Q: A tryptophan on a strand of horse seminal plasma protein HSP-1 sits among the tyrosines of an aromatic site. How does this minibinder meet it?

Target: DLQTTGADHSATVNPDQQLIMTKHSATVTPENKCVFPFNYRGYRYYDCTRTDSFYRWCSLTGTYSGSWKYCAATDYAKCAFPFVYRGQTYDRCTTDGSLFRISWCSVTPNYDHHGAWKYC

Starting binder: NVYERFVARRKAVVERLQKKSDPDARRAVEQFLDMAQLAYEENPDLSDEAVERMYMALYRSLVRYLAENIGDNVPIQ

Predicted complex (target, then binder):
Amino acid sequence: DLQTTGADHSATVNPDQQLIMTKHSATVTPENKCVFPFNYRGYRYYDCTRTDSFYRWCSLTGTYSGSWKYCAATDYAKCAFPFVYRGQTYDRCTTDGSLFRISWCSVTPNYDHHGAWKYC
Amino acid sequence: NVYERFVARRKAVVERLQKKSDPDARRAVEQFLDMAQLAYEENPDLSDEAVERMYMALYRSLVRYLAENIGDNVPIQ
């Protein structure tokens, strides 16, 4: 019954049947993408975090359930333009309200609600 | 030692001010902490007294910002 597709032991075993048999438990692997926001241990995160980690990481689900990854440069949250700050709409980075006139942006459309930001 | 004092102060500031609900206050604290760390890392040869003066200057700027922009009167150390 090593019928020809090679002497490969896995070819006669039900690799396809094994995948089918596990279908209702793991038929689709999650995308390897950060999900923002995500909830973790009572806090909501709008960007990669060092919470409980040496390196910055993110959840792969909206509520952390054990699926996570370390962040690469492209995984960090990006400026969300336009964004609302103190009732005003911004279409670019601003120094308004900044302690040391450091340029920043919101990573959500409504900074007044979420307070999530990054340096520019 | 200077490093141990810096680490202790950073931890205390994070714990005390991270609980503020105002997002501008939290952003200002984070920017202060980042600037203080950068100043320390970029000046490895500073004396203990010079590091202390630098930290306190940045801290006073944070306190002034909180008072003027948030209405939060955090005492200067």

A: Its second helix lies against that tryptophan, target W117, and its third covers target loop residues L99 and F100. All structures and binding effects here are computed predictions, not laboratory measurements. Each candidate is compared with the parent, the best design so far.

Q: Would P23→M give me a better binder?

A: No, a worse one is predicted. In helix 2, methionine keeps proline's backbone hydrogen bond to target Y111 and extends its contacts from Y111 and G115 to the residues between. Proline's rigidity may matter more than added contact.

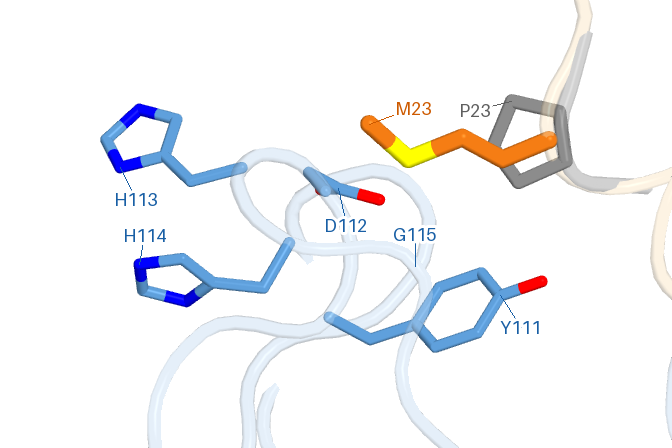
P23→M beside target Y111 through G115, with the old side chain gray, the new one orange and target residues blue. Dashes in these pictures mark polar contacts in a single prediction; the discussion ignores those that don't recur across predictions.

Q: Does L62→I improve complementarity?

A: No, predicted binding worsens greatly. Either helix 3 side chain touches target L99, but binder L58 and S61 lose target F100, and binder E30 loses W117. Branching nearer the backbone may disturb how the helix sits.

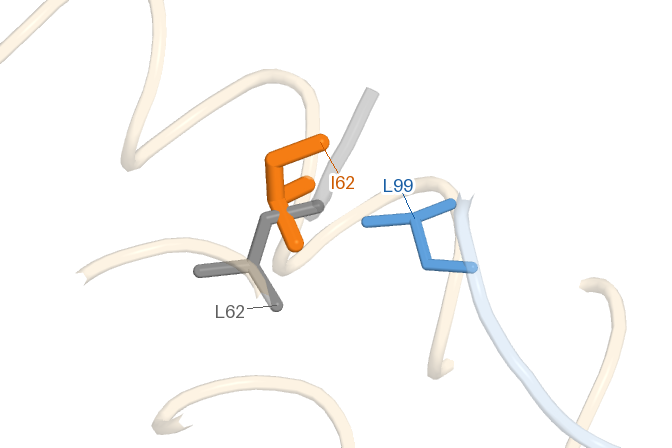
L62→I beside target L99.

Q: Is the candidate with D34→I, L62→Y and N69→W an improvement?

A: No, it is a large predicted step backward. In the parent, binder D34 hydrogen-bonds to target Y119, L62 rests against target L99, and N69 grazes target R86. The candidate cannot be placed reliably, so its contacts offer no explanation.

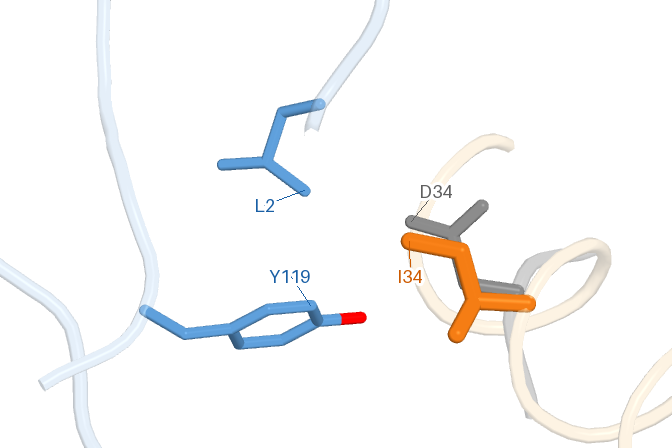
D34→I with target L2 and Y119, the old binder overlaid on the new pose.

Q: What happens with M35→K, S61→R and Y65→F?

A: Predicted binding stays put, and the parent stands. Binder positions 35 and 61 still touch target F100. Phenylalanine loses tyrosine's hydrogen bond to the target G97 backbone but lies along G97, S98 and L99. Gains and losses may cancel.

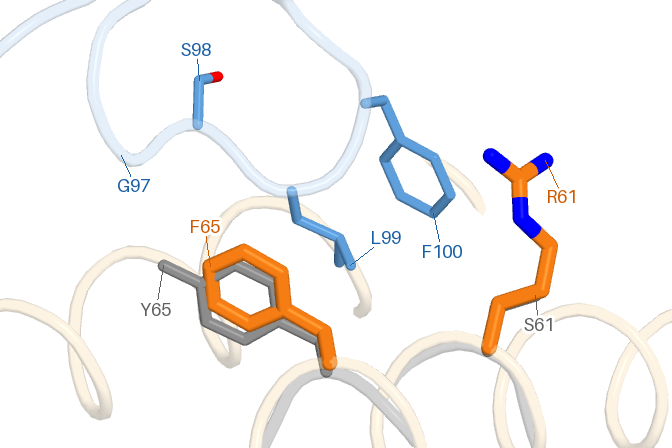
Y65→F and S61→R beside target G97 through F100, the old binder overlaid on the new pose.

Q: Would D24→Q make a better binder?

A: No, a worse one is expected. In helix 2, aspartate forms a salt bridge with target R86 and hydrogen-bonds to Y85 and Y111. Glutamine only hydrogen-bonds to Y85 and R86, suggesting that the charge matters.

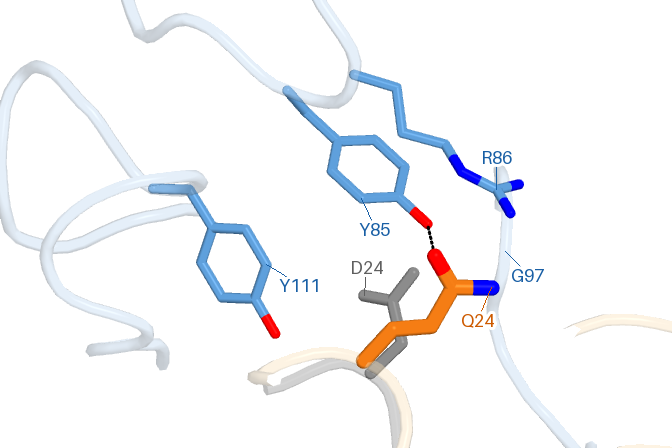
D24→Q among target Y85, R86, G97 and Y111.

Q: Does Q31→E improve the fit?

A: Yes, predicted binding improves slightly, and this becomes the parent. Glutamine, in helix 2, hydrogen-bonds to the target L99 backbone and touches I102, W117 and Y119. Glutamate keeps the bond and trades those contacts for the target loop, bonding to S98 and the F100 backbone. A carboxylate plausibly suits the loop's hydroxyl and backbone NH groups.

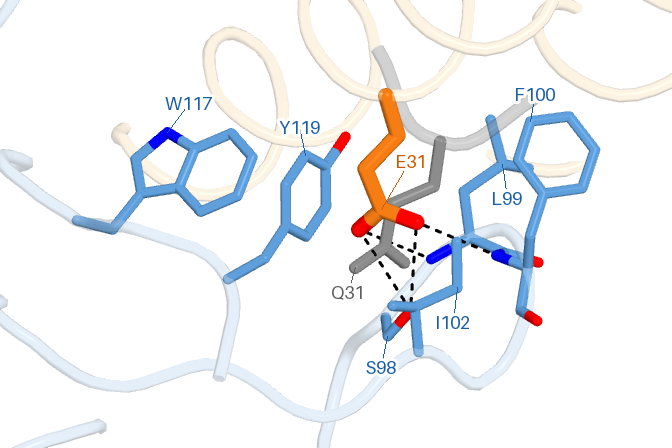
Q31→E among target S98, L99, F100, I102, W117 and Y119.

Q: Is R64→E an improvement on that parent?

A: No, it is predicted to be roughly equal and is not kept. Neither residue at this helix 3 position makes steady target contact, which may explain why charge reversal matters little.

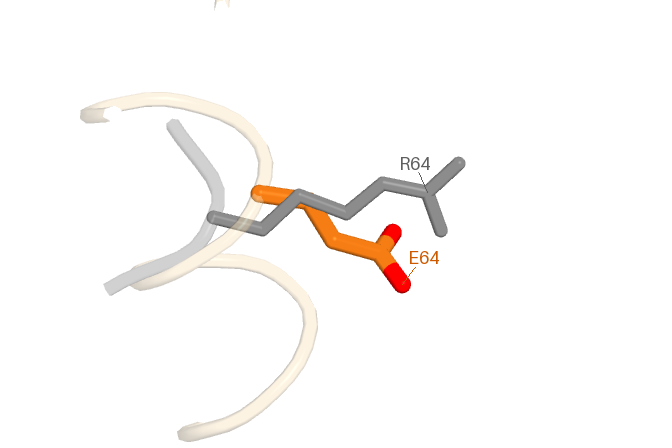
R64→E, with no target residue close enough to draw.

Q: If I introduce R27→Q, S61→A and N73→K, what happens?

A: Predicted binding increases, and all three carry forward. In helix 2, glutamine loses arginine's hydrogen bonds to target Y85 and G97, but still bonds to Y111 and lies against W104 and W117. Alanine only brushes target F100, where serine sits closer, and binder loop position 73 has no steady contact either way. Binder E31 gains target W117 and Y119, while binder D34 loses Y119. No single substitution can take the credit.

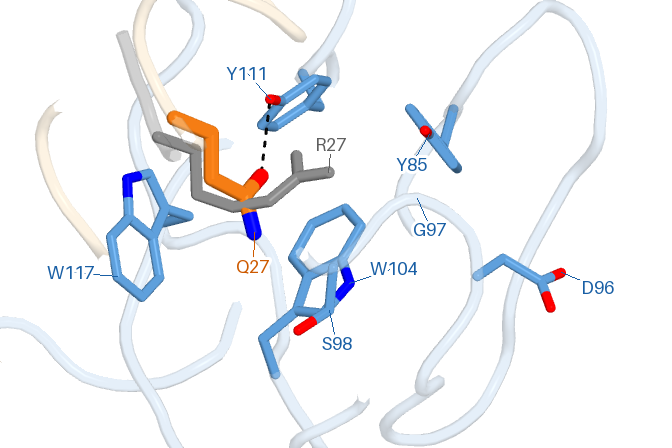
R27→Q near target Y85, G97, W104, Y111 and W117.

Q: Would ordering A8→R, K20→S and L46→A give me a better binder?

A: Yes, a better one is predicted, and it becomes the parent. None of the old residues makes steady contact. Now R8 in helix 1 grazes target F54, loop residue S20 grazes target H9, and A46 remains unengaged. The pose shifts, bringing binder N1 to target Y55 and binder Y3 to F54 and Y55, so the benefit may be indirect.

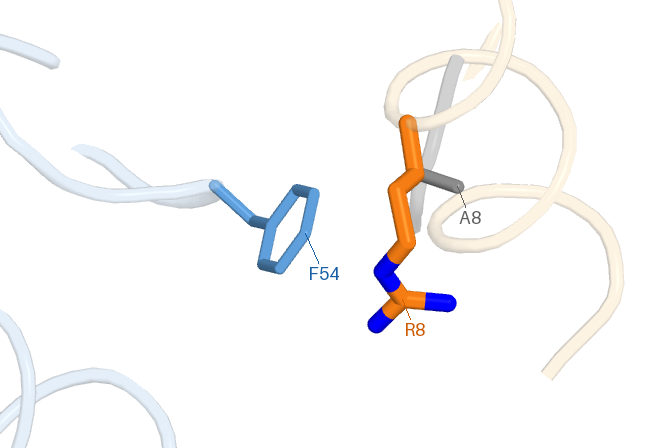
A8→R beside target F54, the old binder overlaid on the new pose.

Q: Do D22→N, Y40→V and V51→I improve complementarity?

A: No, modelled binding worsens. Binder loop position 22 loses its faint contact with target R86, and the two helical positions have no steady contact before or after. The pose moves, and binder N1 and Y3 lose their hydrogen bonds to target Y55 and F54, a possible cause.

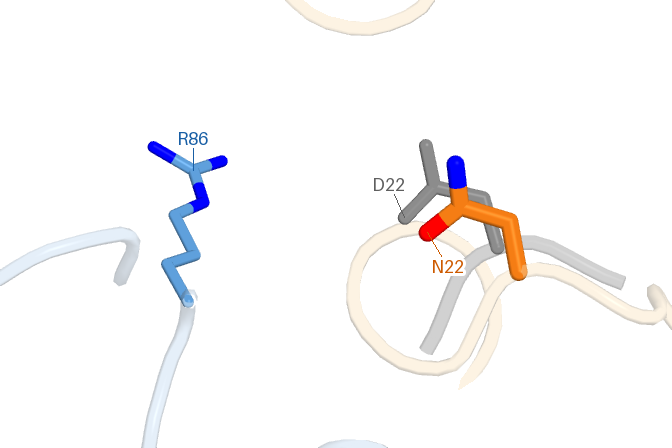
D22→N beside target R86.

Q: Is Q27→R alone an improvement?

A: No, the prediction is roughly equal, so glutamine stays. Arginine regains bonds to target Y85 and G97, while binder A28 loses L99 and binder E31 loses W117. Either residue appears to suit this position.

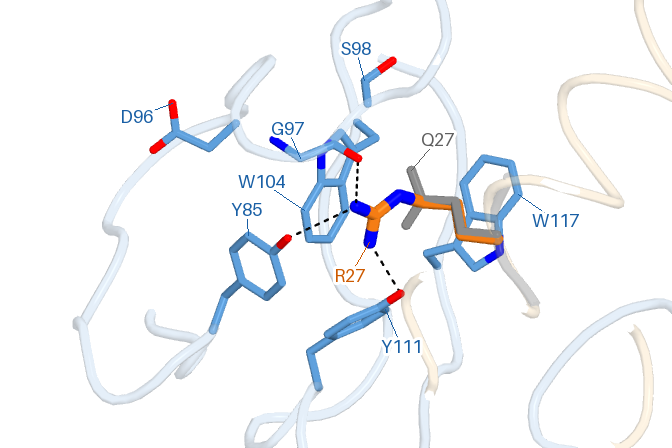
Q27→R near target Y85, G97, W104, Y111 and W117.

Q: What happens when Q27→R comes with E31→Q and A61→S?

A: Predicted binding decreases sharply. Serine regains target F100, but Q31 lacks glutamate's bonds to target S98 and F100, and binder N1 and Y3 lose Y55. Since arginine alone is tolerated, the other substitutions or the combination seem responsible. The earlier gain from glutamate hints at position 31.

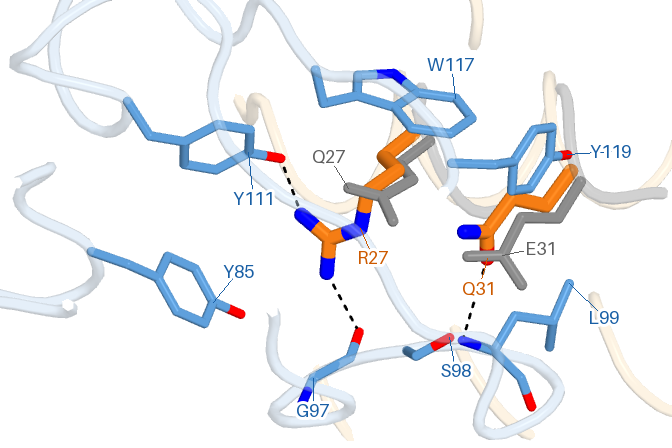
E31→Q and Q27→R near target Y85, G97, S98, L99, Y111, W117 and Y119.

Q: Would E4→V, Q27→V and Q37→R make a better binder?

A: No, a far worse one is predicted. In the parent, these positions hydrogen-bond to target Y55, Y111 and R50, respectively. Valine side chains cannot do so, and arginine might repel R50, but there is no dependable pose to check this against.

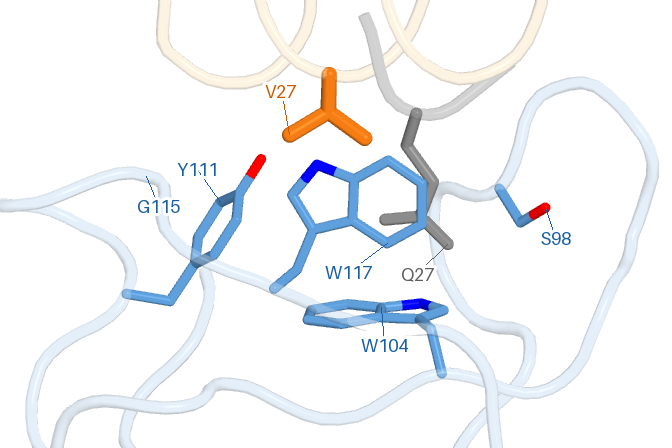
Q27→V with target S98, W104, Y111, G115 and W117.

Q: Does Q27→S improve the fit?

A: No, computed binding worsens. Serine hydrogen-bonds to target Y111 and W117 but loses W104. It is probably too short to span both tryptophans as glutamine and arginine do.

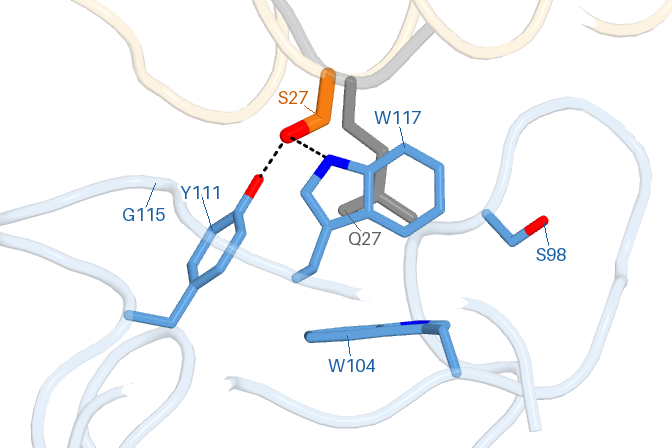
Q27→S with target S98, W104, Y111, G115 and W117.

Q: Is the candidate with Y3→F, Q27→R and M35→K an improvement?

A: No, it is a predicted step backward. In helix 1, phenylalanine keeps target Y55 but loses F54, including the backbone hydrogen bond. Arginine still spans the tryptophans and lysine still touches target F100, though binder E31 loses W117 and Y119. Both of those substitutions appear in neutral candidates, making Y3→F the suspect without isolating it.

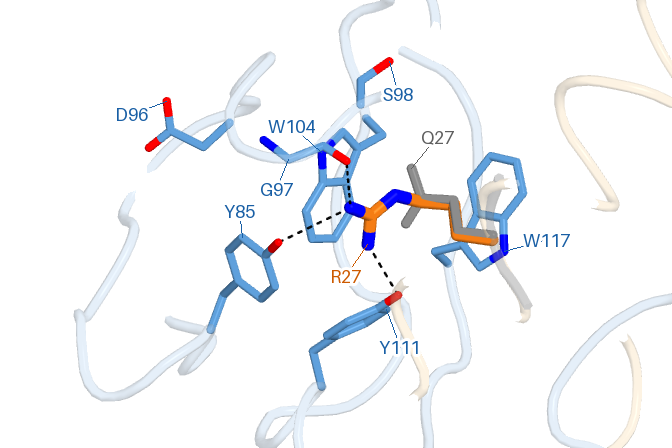
Q27→R among target Y85, G97, W104, Y111 and W117.

Q: Which design is best overall?

A: The one carrying A8→R, K20→S, R27→Q, Q31→E, L46→A, S61→A and N73→K. It is predicted to bind far better than the start, with a confidently modelled interface.

Its sequence: NVYERFVRRRKAVVERLQKSSDPDARQAVEEFLDMAQLAYEENPDASDEAVERMYMALYRALVRYLAENIGDKVPIQ

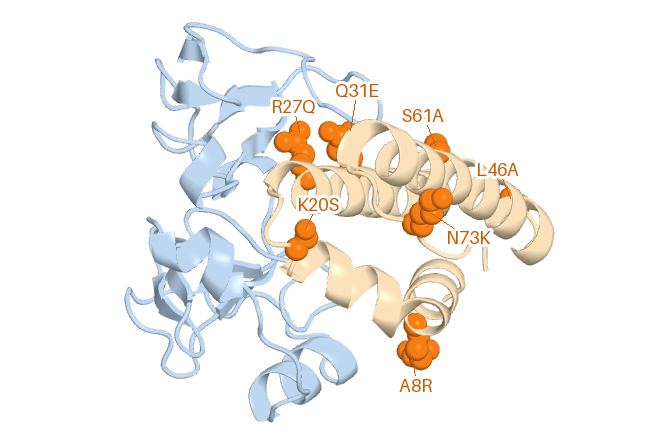
The final complex, with the target pale blue, the binder pale orange and side chains that differ from the start as orange spheres.

Q: What does this target want from a binder?

A: The predictions favor a largely polar helix 2 against the aromatic site: proline at 23, an acid at 24 for target R86, glutamine or arginine at 27 across W104 and W117, and glutamate at 31 for the S98 to F100 loop. In the best design, binder E30 and D34 also pair with target R50, binder M35, L58, L62 and Y65 give L99 and F100 a hydrophobic cover, and binder Y3 and E4 engage F54 and Y55.

They disfavor methionine at 23, glutamine at 24, a short side chain at 27 and isoleucine at 62. Extra contacts alone do not ensure better predicted binding.